Biochemist: A phenylalanine on a helix, with charged side chains around it, marks this site on a Zn(2+)-responsive transcriptional regulator from Alteromonadaceae.

The target is: MKKPSILKIGELARQAGVSVDTIRFYENKGLLSASKRSATGYRLFGEDDVTRLLFIARAKQVGFTLDEITELLDLKLHPDEHTCQEVKQRTQVKLDKVSQKIAELERIRRSLAKLHEACGGGTQSAQHCSILQLLESDDLL

The starting 78-residue minibinder is: SNPIPDFIVNEVLRWFRRNRRAAVDDAIDVAYALFDRADDSNGGFPLPFRLIDDIFDEARRRLERLARAQGRPLTRHQ

Predicted complex (target, then binder):
Amino acid sequence: MKKPSILKIGELARQAGVSVDTIRFYENKGLLSASKRSATGYRLFGEDDVTRLLFIARAKQVGFTLDEITELLDLKLHPDEHTCQEVKQRTQVKLDKVSQKIAELERIRRSLAKLHEACGGGTQSAQHCSILQLLESDDLL
Amino acid sequence: SNPIPDFIVNEVLRWFRRNRRAAVDDAIDVAYALFDRADDSNGGFPLPFRLIDDIFDEARRRLERLARAQGRPLTRHQ
């Protein structure tokens, strides 16, 4: 069966696999807008809105923030004014941010591993735990 | 679990309790603003896509339960 070409917000949510509140959130943020309203005032959406919601969802899953997605959508709307290299540069900036966070998390992981290895565990009182004692002292790695 | 969803839901409920004239829809707008701020300030890393629906569904579920218990409006036009 063909999908309807005009959708109310509930039908849009179902087809895009998101909640109605998520659609309203995207409207509030300016990522989406109803193309028209019915005679009784219902918001009406089309196939382009489903495609836009799926684009937003996929970009979010890859790791883009909603502000970054707004920028990507602007490039899509004005393809004559932008190059593929501009899009690639946006992804490079994102890759650099992710790489830096990975490095930060690796430093944290190594510190926790050292702290964890400082104590053999056991049934002694937590008052005598070398991990807690290290966190209280100036000897922290 | 991610502590940001719990923070957002709890802050919205606190706001709703303080704002006795507000409808559930008004409180959901607060959830939108809180999520948008958290998404922007999470160190350049977006909140996972799955959390968007989960946060708003949980917030609405809890707000409607509270609103029904207190005889408060669900929509802002009641």

Structural biologist: All structures and binding outcomes here are computed by a model, not measured. Each variant is compared with the template, the best design so far.

Biochemist: What does F56I do in the binder's helix 3?

Structural biologist: It is predicted to be harmful. F56 rests against the target's D21, T22 and F25, and the variant cannot be placed reliably. Isoleucine probably covers that patch less well than a ring.

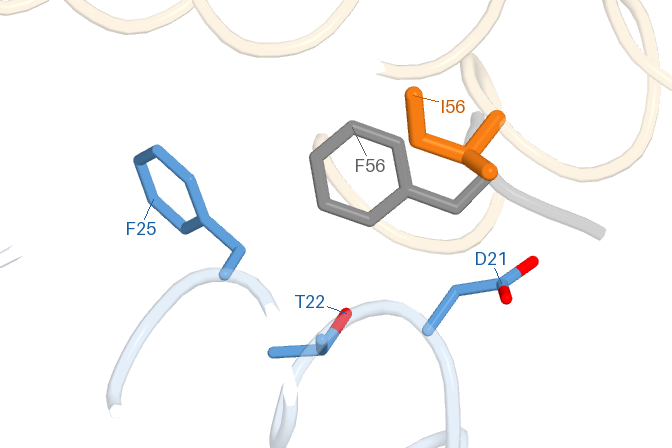
F56I, with the old side chain gray, the new one orange, and target residues D21, T22 and F25 blue. Each close-up shows one of several predicted models, with close polar atoms joined by dashes; the text goes by what most predictions agree on, which may be fewer bonds.

Biochemist: And D39Y, in helix 2?

Structural biologist: That variant is far less likely to bind, by the model. D39 forms a salt bridge with target K60 and hydrogen-bonds to the L66 backbone. No dependable pose emerges with tyrosine, which is bulkier and uncharged.

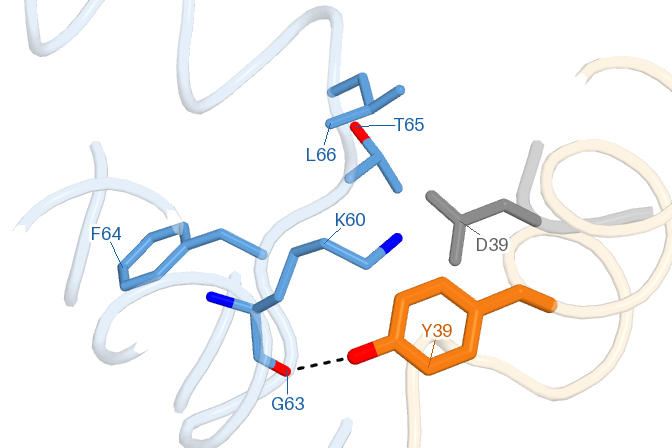
D39Y beside target K60, G63, F64, T65 and L66.

Biochemist: What about Y32F, on the same helix?

Structural biologist: It is computed to be favorable and becomes the template. The hydrogen bonds to target D21 go, but the ring still lies against D21, R24 and F25 and now meets N28. Packing may matter more here than the hydroxyl.

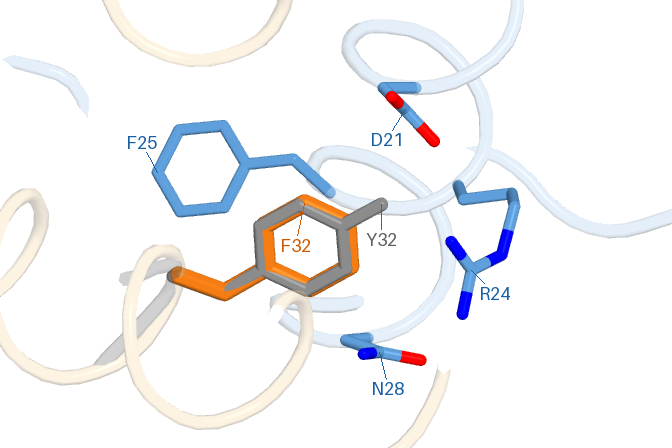
Y32F with target D21, R24, F25 and N28.

Biochemist: How does F32S compare?

Structural biologist: It is far inferior by the score. The binding geometry becomes uncertain; serine is presumably too short to replace the ring against target R24, F25 and N28.

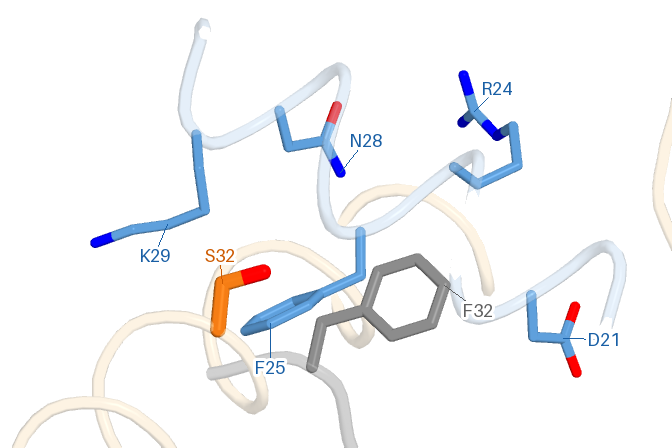
F32S near target D21, R24, F25, N28 and K29.

Biochemist: What of P46G, in the binder's loop between helices 2 and 3?

Structural biologist: It is predicted to be helpful and is kept. Proline's packing against target G63, F64 and T65 gives way to a backbone-to-backbone hydrogen bond with G63. Binder F35 also gains target L66, and binder D39 gains T65. Glycine's flexibility may let the loop settle.

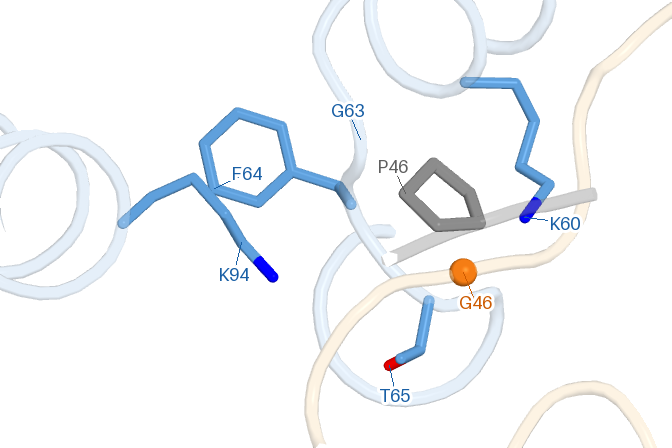
P46G among target K60, G63, F64, T65 and K94.

Biochemist: And F35P, in helix 2?

Structural biologist: This is expected to be a much weaker binder. F35 contacts target F25 and L66, while the variant has no trustworthy placement. Proline lacks a backbone amide hydrogen and probably disrupts the helix.

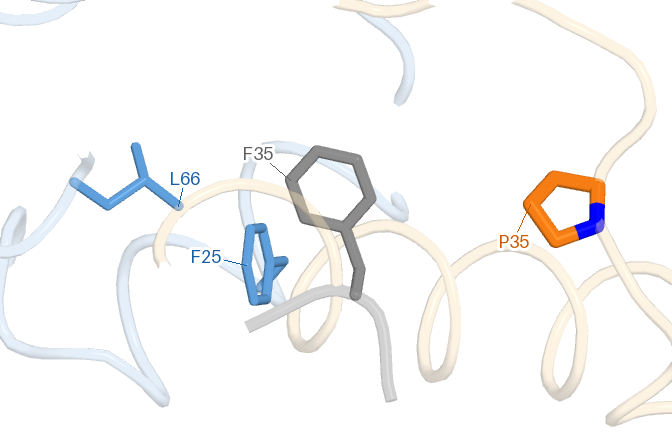
F35P laid onto the template's pose, with target F25 and L66.

Biochemist: What happens with D29A+R60N, in helices 2 and 3?

Structural biologist: The pair is computed to be highly unfavorable. Binder D29 and R60 form salt bridges with target R24 and D21, respectively. With both charges removed the pose is uncertain, and neither change can be blamed alone.

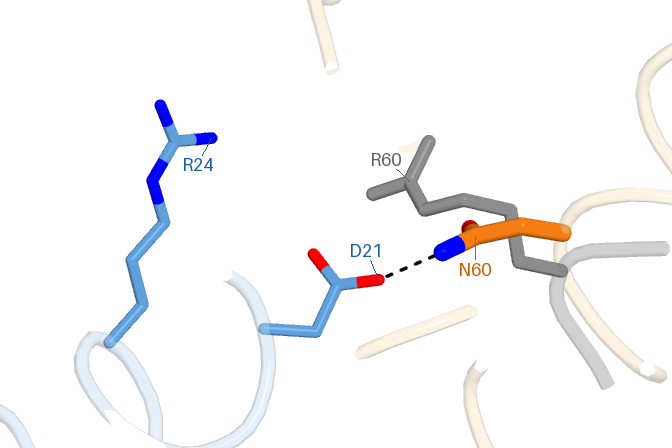
R60N with target D21 and R24.

Biochemist: How about L47D, in the loop?

Structural biologist: It is predicted to be very harmful. L47 hydrogen-bonds to target K60 through its backbone, which aspartate could also do, so the contacts don't explain why the variant finds no convincing fit.

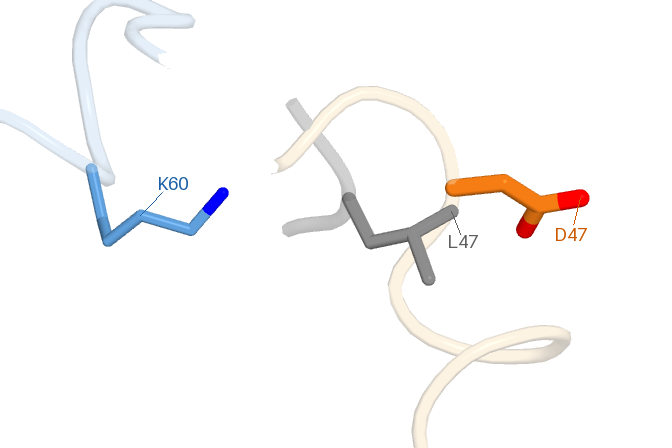
L47D overlaid on the template's pose, beside target K60.

Biochemist: And F49Y, in helix 3?

Structural biologist: It is about level by the score, so F49 stays. The ring keeps target A57 and K60 and trades V18 for Q61, perhaps accommodating its hydroxyl. Elsewhere, binder F35 loses target L66, and the loop loses its bond to G63.

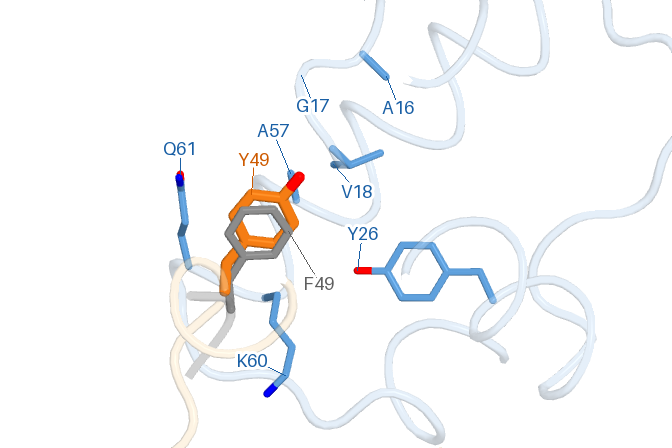
F49Y amid target A16, G17, V18, Y26, A57, K60 and Q61.

Biochemist: What does D40R do in helix 2?

Structural biologist: The variant is more likely to bind, by the model, and becomes the template. Aspartate sits near the similarly charged target D67; arginine packs against D67, though close to positive K29. Either charge or reach could be responsible.

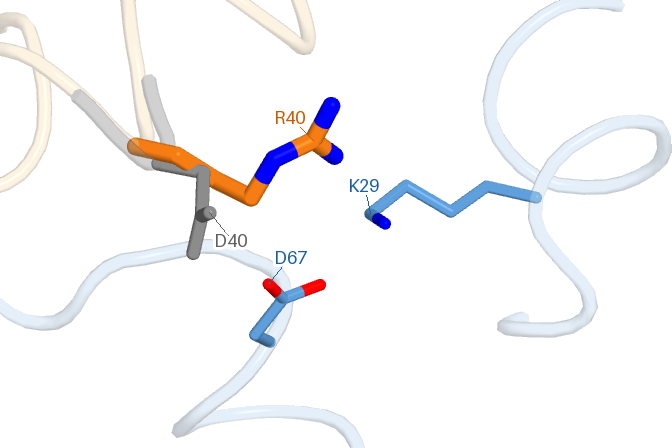
D40R with target K29 and D67.

Biochemist: What about F35V+D57T, in helices 2 and 3?

Structural biologist: The pair is superior by the score, and both carry forward. Valine retains target F25, and position 57 still only grazes S19. Binder I28, D39 and F49 gain packing with target D21, L66 and Y26, respectively, while some other contacts lapse, including binder I52 with T22. The interface seems to resettle, but the credit cannot be divided.

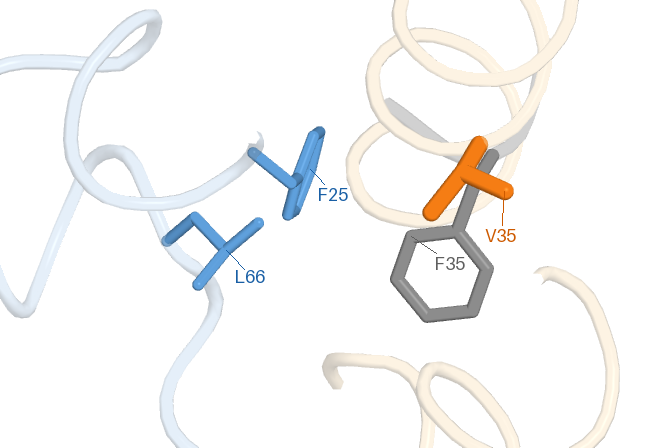
F35V beside target F25 and L66.

Biochemist: And D39V?

Structural biologist: It is expected to be a far weaker binder. Valine still touches target L66 but loses the bond to its backbone and the K60 salt bridge. Together with D39Y, this suggests the spot needs a compact carboxylate.

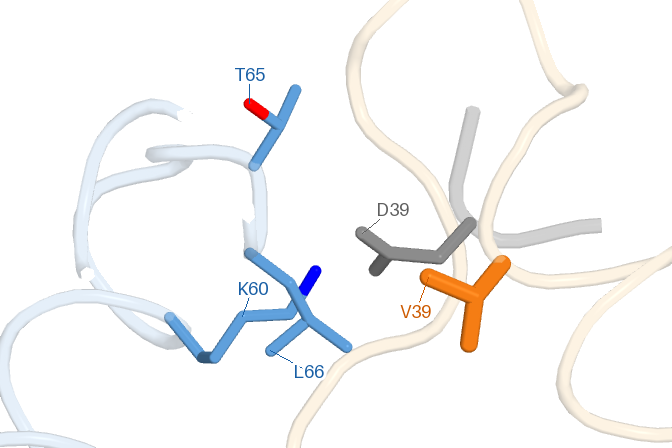
D39V near target K60, T65 and L66.

Biochemist: How does F32R fare?

Structural biologist: It is computed to be strongly unfavorable. The ring that spans target D21, R24, F25 and N28 is gone, and no reliable pose results. Repulsion from R24 is a plausible cause.

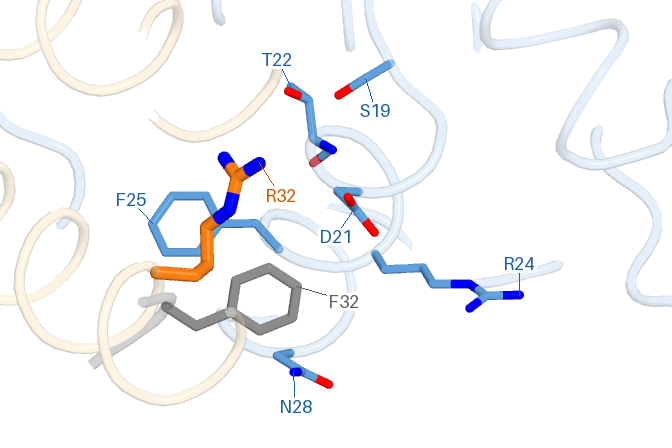
F32R laid onto the template's pose, with target S19, D21, T22, R24, F25 and N28.

Biochemist: What about R40E?

Structural biologist: It is predicted to be harmless, though R40 stays. A salt bridge with target D67 gives way to neighboring negative charges at no evident cost. Length, more than charge, may therefore explain arginine's advantage over aspartate.

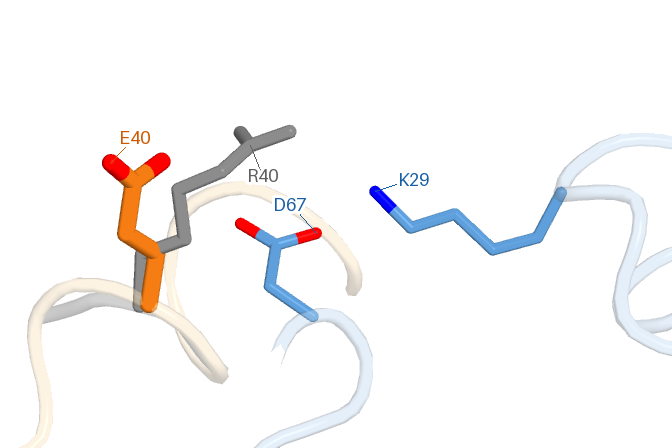
R40E beside target K29 and D67.

Biochemist: And T57N, in helix 3?

Structural biologist: It is computed to be neutral and is not adopted. Either side chain only brushes target S19, so there seems little to gain or lose.

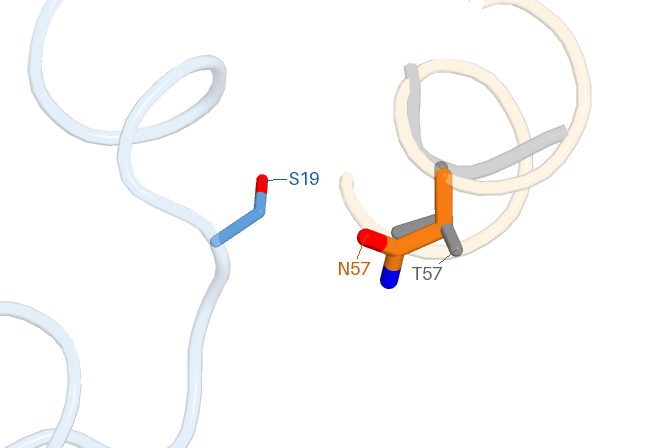
T57N with target S19.

Biochemist: What of A33R+R40Q, both in helix 2?

Structural biologist: The variant is about as likely to bind, by the model, so the template stands. Position 33 has no lasting target contact either way, and glutamine merely skims K29 and D67. Again the D67 salt bridge looks dispensable.

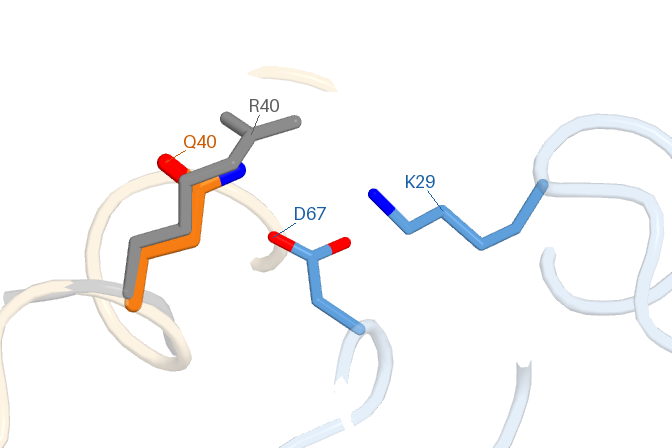
R40Q near target K29 and D67.

Biochemist: How about R60Y, in helix 3?

Structural biologist: It is comparable by the score and is not kept. Tyrosine gives up the salt bridge with target D21 and hardly reaches that residue, suggesting the bridge adds little here.

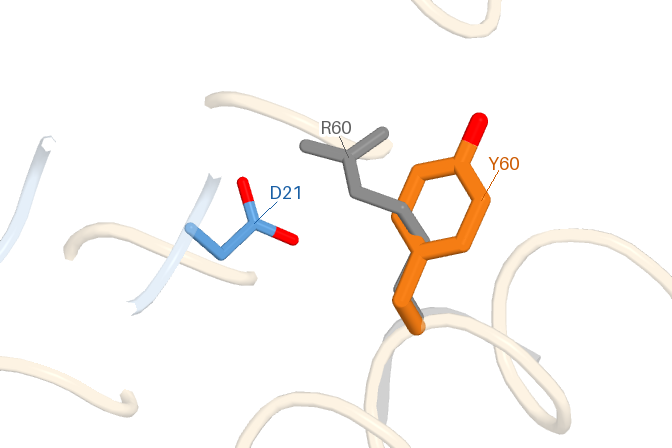
R60Y beside target D21.

Biochemist: And F32E?

Structural biologist: It is predicted to be harmless, with F32 retained. Glutamate keeps contact with target F25, forms a salt bridge with R24 and hydrogen-bonds to N28. These polar interactions apparently make up for the ring.

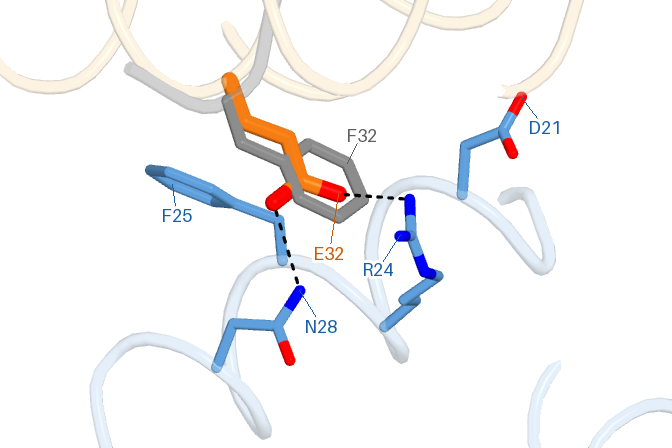
F32E among target D21, R24, F25 and N28.

Biochemist: What does R60S do?

Structural biologist: It is expected to bind about equally well, so R60 remains. Serine hydrogen-bonds to target D21, while binder R76 takes over the salt bridge and binder D25 pairs with target R24. Such tolerance casts suspicion on D29A in the earlier pair, though no variant isolates it.

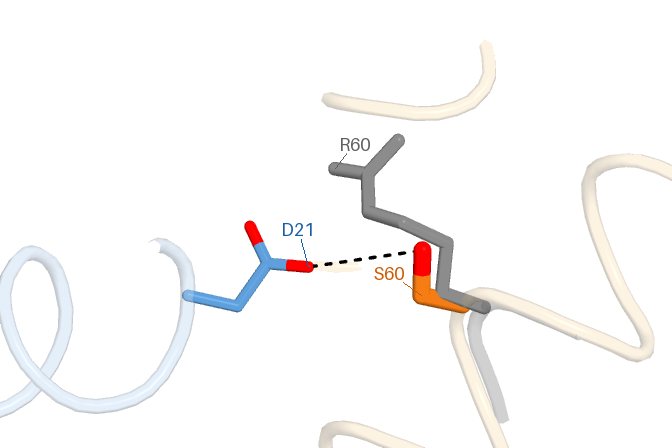
R60S with target D21.

Biochemist: Which design ranks highest overall?

Structural biologist: The one carrying Y32F+F35V+D40R+P46G+D57T. It is far superior to the start by the score, and its interface is predicted with confidence.

Its sequence is: SNPIPDFIVNEVLRWFRRNRRAAVDDAIDVAFALVDRADRSNGGFGLPFRLIDDIFTEARRRLERLARAQGRPLTRHQ

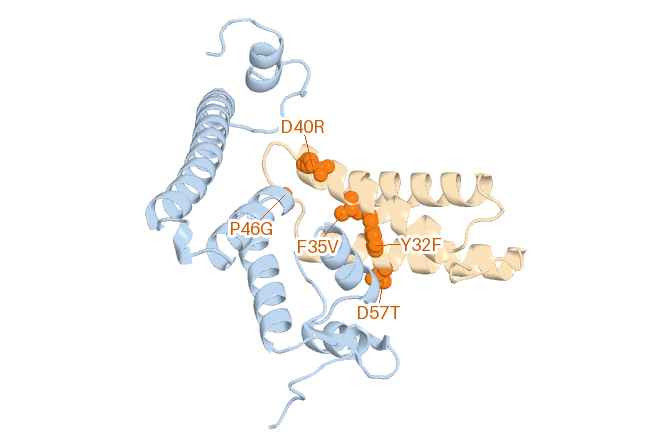
The final complex, with the target pale blue, the binder pale orange and side chains differing from the start as orange spheres.

Biochemist: So what does this target want from a binder?

Structural biologist: The predictions favor nonpolar packing around target F25, supplied by binder F32, V35, I52 and F56, with glutamate an alternative at 32. They favor aspartate at binder position 39, facing target K60 and the L66 backbone, and glycine at 46 with leucine at 47 in the loop. Either phenylalanine or tyrosine serves at 49. Binder F45, against target K94, K97 and V98, and binder D53, bonded to target S19 and T22, also line the modelled interface, but no variant probes them.

Binder position 40 seems to prefer something longer than aspartate, whatever its charge, while 57 and 60 tolerate the single changes tried. The predictions argue against serine or arginine at 32, proline at 35, tyrosine or valine at 39, aspartate at 47, isoleucine at 56, and the combination D29A+R60N.